Biochemist: An arginine on a helix of the bacterial RNA-binding protein KhpA lies against two heavy-chain loops of our starting antibody Fv. I'd like to understand the site around it.

The KhpA target is: MSHNKHNDDSDLTGLVEYIAKSLVDDPTQVKVRRRDSNNAVILELKVAPQDTGRIIGKGGRVANAIRNLLRVGESDSRSKRVILKIQ

The starting Fv, numbered sequentially along each chain, is: VH: EVQLVESGGGLIQPGGSLRLSCSASEFTVGDVSMTWVRQAPGKGLEWVSIILSDGDTQYADSVKGRFSISRDDSRNTLYLQMNSLRAEDTAVYYCARPDPLVILVNGPSALDIWGQGTMVTVSS VL: QSALTQPPSASGSPGQSVTISCTGTRSFEIKDDLLSWYQQHPGKAPKLIISEVSKRPSGVPARFSGSKSGNRASLTVSGLQTEDEADYYCSSVDFSTNSLVFGTGTKVTVL

Structural biologist: That is target R67. Beside it, heavy CDR3 pairs backbone to backbone with a target strand at V82, L84 and I86. The structures and binding effects we discuss are all computed, not measured.

Biochemist: Light K31, in CDR1, rests against target N39. Is the K31N variant predicted to be a poorer binder than the starting design?

Structural biologist: No, a better one, and it becomes the working design. Light N31 hydrogen-bonds to target S37 in place of light D32, while heavy S53 and D54 gain bonds to target R67. A short, neutral amide may suit this polar loop better than a long, positive lysine.

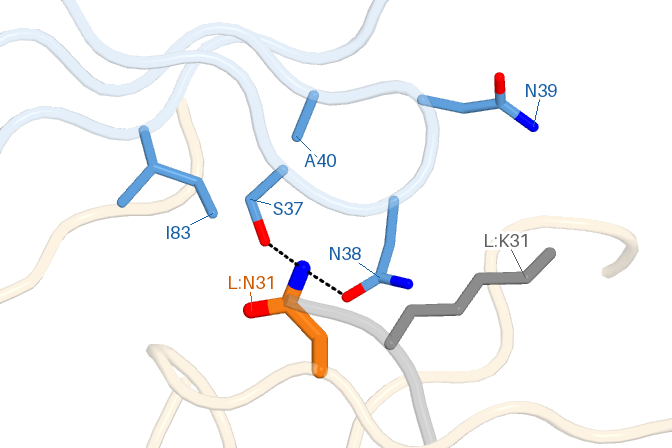
Light K31N is shown near target S37, N38 and N39, with the old side chain gray, the new one orange and target residues blue. Only one of the repeated predictions is pictured each time, with dashes for its possible hydrogen bonds; the text goes by what most predictions agree on, which may be fewer bonds.

Biochemist: Heavy D31, in CDR1, lies against target R61. Would D31Y bind more weakly than the working design, or more strongly?

Structural biologist: Probably neither; the predictions are roughly equal. Tyrosine meets the same arginine and finds no new partner, while heavy V32 loses contact with target G60. Aspartate stays.

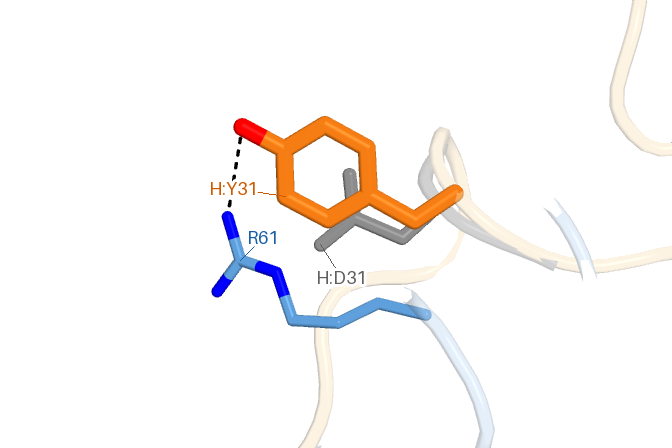
Heavy D31Y is shown beside target R61.

Biochemist: Take heavy D54S, R97H and L101E with light F95S. Heavy D54, in CDR2, forms salt bridges with target R67 and R71. In the CDR3 loops, heavy R97 touches target G59, heavy L101 touches I56 and I86, and light F95 touches A40 and R81. How does this variant stack up?

Structural biologist: Far behind the working design in predicted binding, so it is dropped. No reliable binding arrangement emerges. Removing salt bridges and hydrophobic contacts together may be too much, but I can't blame any one replacement.

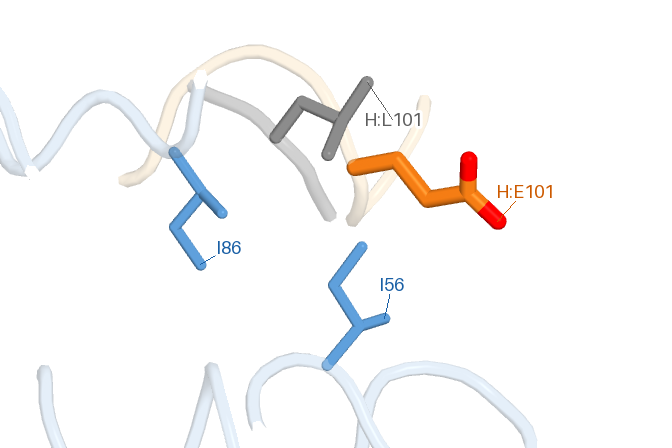
Heavy L101E is shown with target I56 and I86.

Biochemist: Heavy S33, in CDR1, only grazes target N64. Is S33D a stronger or weaker binder than the working design?

Structural biologist: Neither, it is modelled about on par and isn't adopted. The aspartate forms a salt bridge with target R67, but heavy D54 loses its own. The arginine seems just to exchange partners.

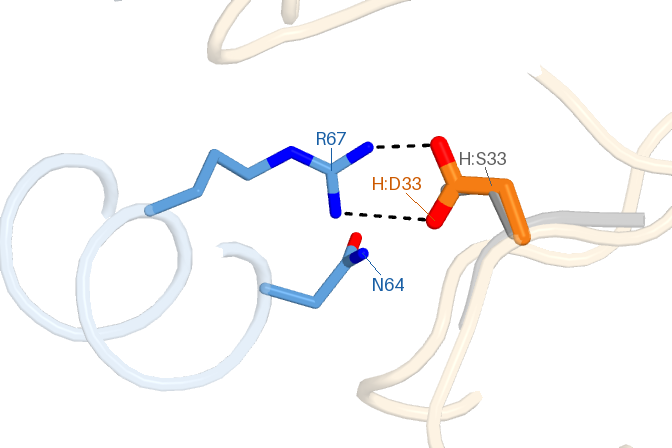
Heavy S33D is shown with target N64 and R67.

Biochemist: Now pair heavy S33D with heavy I103L. That CDR3 isoleucine sits against target A63 and R67, its backbone bonded to L84. Is this variant a poorer binder?

Structural biologist: No, it is predicted to be better, and both replacements enter the working design. Heavy L103 keeps those contacts and also reaches target N64. Heavy D33 bridges to R67 and has a backbone hydrogen bond with N64. Since S33D alone changes little, leucine probably makes the difference, perhaps because branching farther from the backbone fits the helix better.

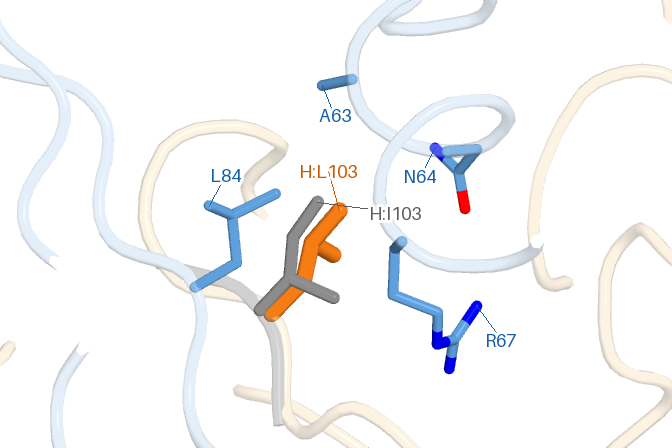
Heavy I103L is shown among target A63, N64, R67 and L84.

Biochemist: Consider heavy L101A with light D32R. The leucine covers target I56 and I86, and the CDR1 aspartate has a backbone hydrogen bond with target N38. Would binding be weaker or stronger?

Structural biologist: Roughly equal by prediction, so neither is kept. Alanine gives up the hydrophobic contacts but retains the backbone bond to target I86. The arginine loses the N38 bond and just brushes target R35. Backbone pairing may matter more than the side chain at heavy 101.

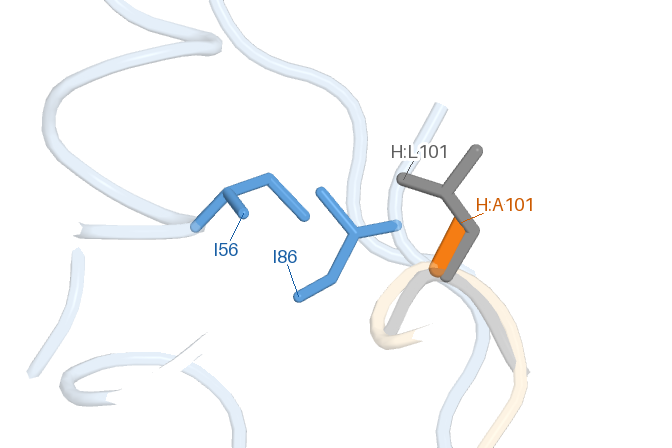
Heavy L101A is shown with target I56 and I86.

Biochemist: What about heavy E26L, L101Y and N106G with light I30G? Heavy E26, in CDR1, skims target K58, and heavy L101 has those isoleucine contacts. Heavy N106, in CDR3, hydrogen-bonds to target R71, E74 and R81, while light I30 has a backbone bond with N38. How does this compare with the working design?

Structural biologist: Ahead of it in predicted binding, and all four carry forward. Heavy Y101 adds contact with target T52, while heavy L26 still only skims K58. Heavy G106 gives up the asparagine's bonds, but its neighbour V105 gains a backbone bond with target R81. Light G30 bonds to target S37 as light N31 lets go. The ring may add useful surface, or the glycines may let the loops settle; this variant can't separate those ideas.

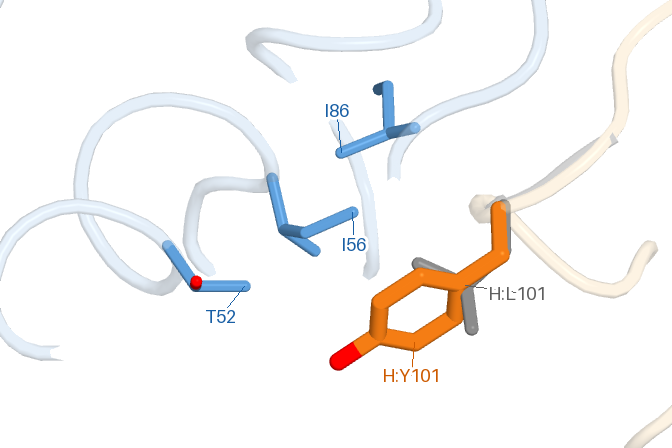
Heavy L101Y is shown with target T52, I56 and I86.

Biochemist: Heavy L104, in CDR3, leans on target R81 and has a backbone bond with R67. Is L104Y a stronger or weaker binder?

Structural biologist: Neither, it is computed about on par, and leucine stays. Tyrosine keeps both contacts. Nearby backbone gains bonds to target R67 and R71, but bonds to R81 are lost, which may even things out.

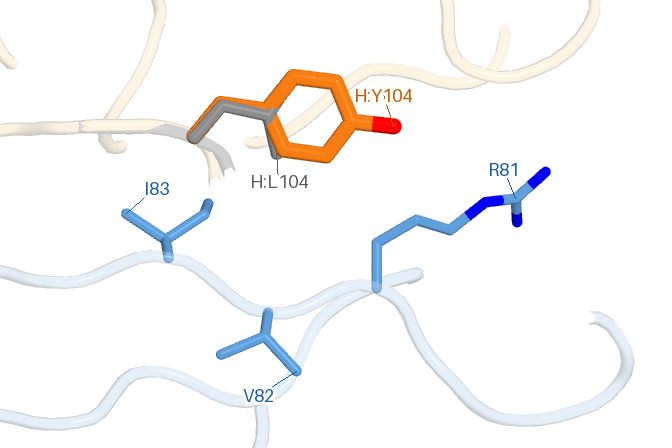
Heavy L104Y is shown beside target R81, V82 and I83.

Biochemist: Take heavy Y101E with light E52F. The tyrosine covers target T52, I56 and I86, and the light CDR2 glutamate forms a salt bridge with target K85. Is this a poorer binder than the working design?

Structural biologist: No, it is predicted to be equivalent, and isn't adopted. Heavy E101 keeps only the backbone bond to target I86. Light F52 lies against target I42 and K85, while K85 loses its salt bridges to light E52 and D33. The new nonpolar contact may offset the losses, or those contacts may contribute little.

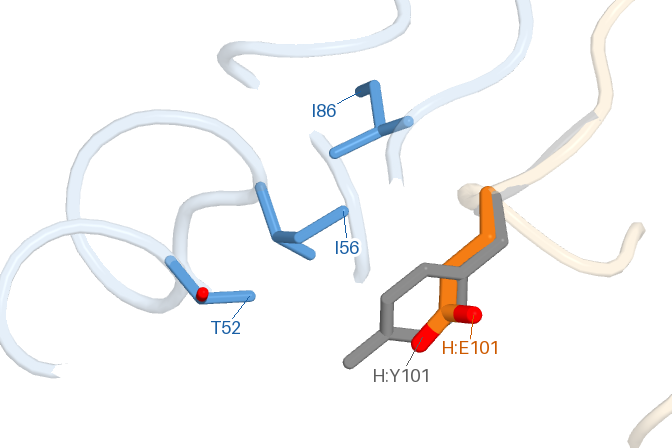
Heavy Y101E is shown with target T52, I56 and I86.

Biochemist: Heavy L26E and Y101L restore two starting residues, replacing the leucine near target K58 and the ring that reaches T52. Would that variant bind more weakly or more strongly?

Structural biologist: Probably neither; modelled binding is roughly equal, and the working design stands. Heavy E26 hardly meets K58, and heavy L101 loses only the T52 contact. That suggests the earlier gain comes mainly from heavy N106G, light I30G or both.

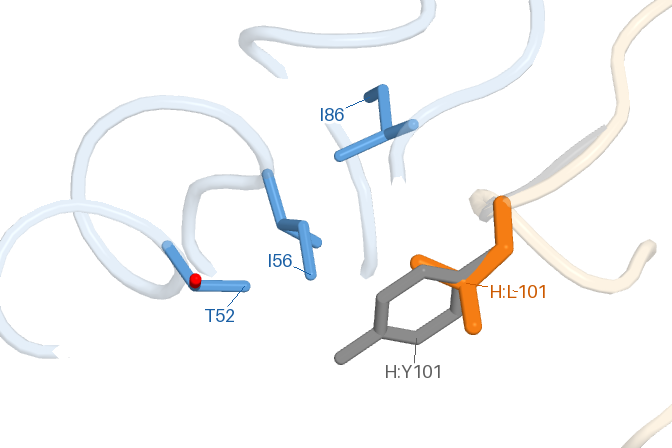
Heavy Y101L is shown with target T52, I56 and I86.

Biochemist: Heavy L103 touches target A63, N64 and R67. How does the reversal L103I stack up against the working design?

Structural biologist: Behind it in the predictions, so leucine stays. Isoleucine keeps the backbone bond to target L84 but no longer reaches N64. Backbone bonds from heavy D33 to N64 and heavy L104 to R67 also go. These side chains are isomers, so shape is the likely reason, and this single replacement supports crediting leucine earlier.

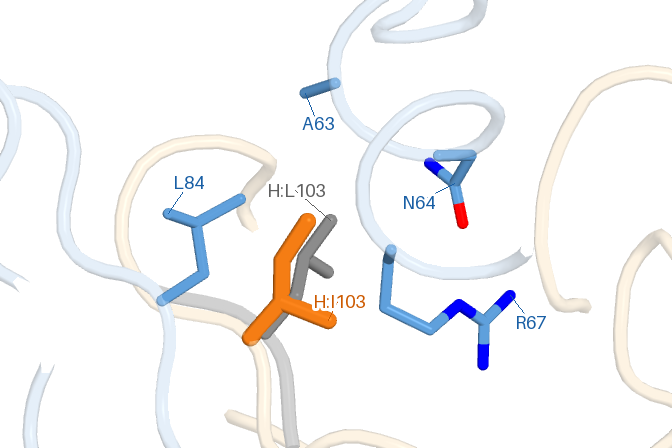
Heavy L103I is shown among target A63, N64, R67 and L84.

Biochemist: Now heavy Y101F with heavy V105T. The tyrosine covers target T52, I56 and I86, while the CDR3 valine nestles among target R67, L70, R71 and V82. Is this a stronger or weaker binder?

Structural biologist: Neither, it is expected to be about on par, and isn't kept. Phenylalanine makes the same contacts, so the tyrosine hydroxyl looks dispensable. Threonine has much the same shape as valine, keeps its contacts and adds a hydrogen bond to the target V82 backbone. That bond may only repay the cost of taking a hydroxyl out of water.

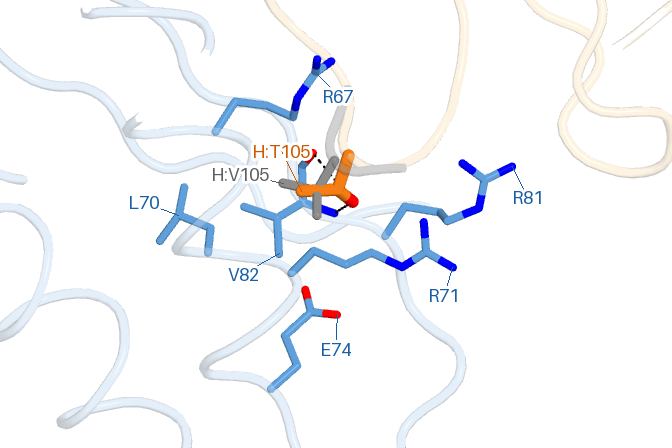
Heavy V105T is shown among target R67, L70, R71 and V82.

Biochemist: Consider heavy L52F with light L34R. The heavy CDR2 leucine lightly brushes target R67 and R71, and the light CDR1 leucine rests on target I83. Is this variant a poorer binder?

Structural biologist: Yes, far poorer by prediction, and it is dropped. The modelled complex is too uncertain to read contacts from. Arginine could put a charge against hydrophobic I83, or phenylalanine could crowd the helix; either or both might be responsible.

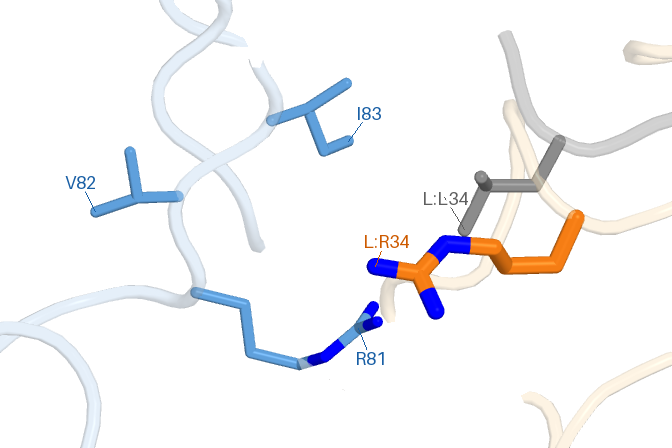
Light L34R is shown beside target R81, V82 and I83.

Biochemist: Take heavy L26M, D33L and P100L with light G30R. Heavy L26 skims target K58, heavy D33 bonds with N64 and R67, and heavy P100, in CDR3, sits against I56 and G60. Light G30 has its backbone bond with target S37. Would binding be weaker or stronger?

Structural biologist: Much weaker, the prediction says, so the working design stands. Heavy M26 and L33 make no consistent target contact, heavy L100 only grazes target I86, and light R30 lands against the like charge of target R81. Contacts with target G59, G60 and N64 disappear elsewhere. A lost salt bridge, altered loop shapes and repulsion are all plausible causes, but none is isolated.

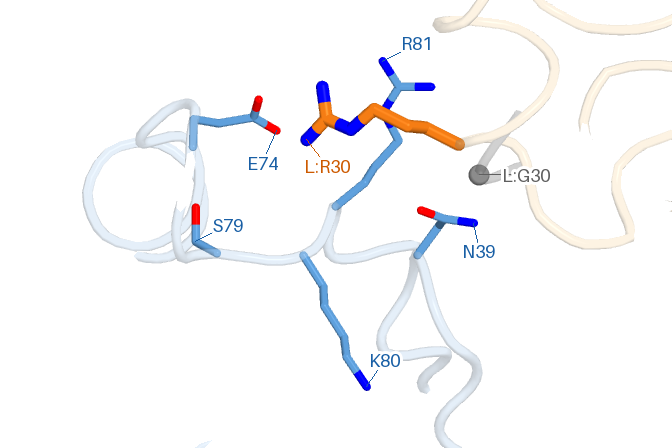
Light G30R is shown near target N39, E74 and R81, with the old binder laid onto the new pose.

Biochemist: What about heavy V32A with heavy L104D? The CDR1 valine touches target G60 and N64, and the leucine leans on target R81. How does that compare with the working design?

Structural biologist: Behind it in predicted binding, so neither is kept. Heavy D104 gains a salt bridge with R81, but heavy A32 scarcely reaches target G59 and N64, and heavy D33 loses its bond to N64. Lost contact near the helix may outweigh the bridge, though the new aspartate could carry its own cost.

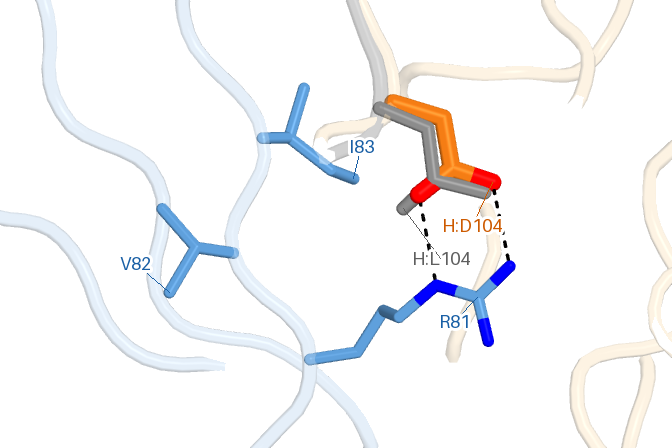
Heavy L104D is shown beside target R81, V82 and I83.

Biochemist: Which design comes out best overall?

Structural biologist: The one with heavy E26L, S33D, L101Y, I103L and N106G, plus light I30G and K31N. It is predicted to bind far better than the start, with a confidently modelled interface.

Its sequence is: VH: EVQLVESGGGLIQPGGSLRLSCSASLFTVGDVDMTWVRQAPGKGLEWVSIILSDGDTQYADSVKGRFSISRDDSRNTLYLQMNSLRAEDTAVYYCARPDPYVLLVGGPSALDIWGQGTMVTVSS VL: QSALTQPPSASGSPGQSVTISCTGTRSFEGNDDLLSWYQQHPGKAPKLIISEVSKRPSGVPARFSGSKSGNRASLTVSGLQTEDEADYYCSSVDFSTNSLVFGTGTKVTVL

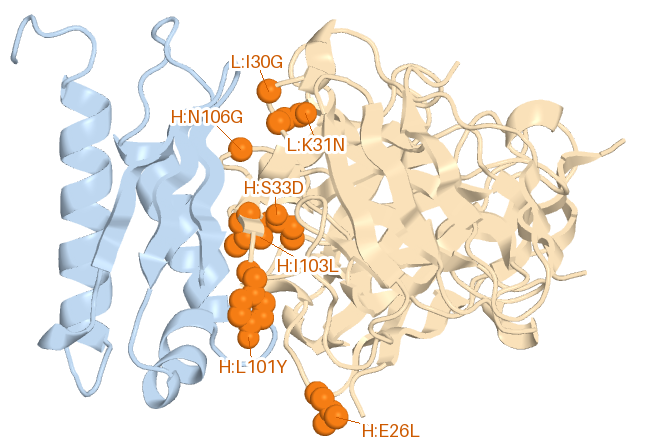
The whole final complex is shown with the target pale blue, the binder pale orange and side chains that differ from the start as orange spheres.

Biochemist: So what does KhpA want from a binder?

Structural biologist: The predictions favor a heavy CDR3 whose backbone at 101, 103 and 105 pairs with target I86, L84 and V82. The clearest side-chain preference is leucine over isoleucine at heavy 103. Heavy 101 is permissive in several combinations, heavy 104 accepts leucine or tyrosine, and heavy 105 accepts valine or threonine. Glycine appears helpful at heavy 106, light 30 or both, and asparagine is favored over lysine at light 31.

Around that core, the best model sets acidic residues against target positive charges: heavy D33 at R67, heavy D54 and D56 at R71, and light D33 and E52 at K85. Yet a new salt bridge does not by itself assure a predicted gain.

The predictions also favor keeping the nonpolar contacts of heavy V32 and P100 and light L34 and F95, and avoiding arginine at light 30 or 34, beside target R81 and I83. Those cautions are less certain, since each rests on replacements made together.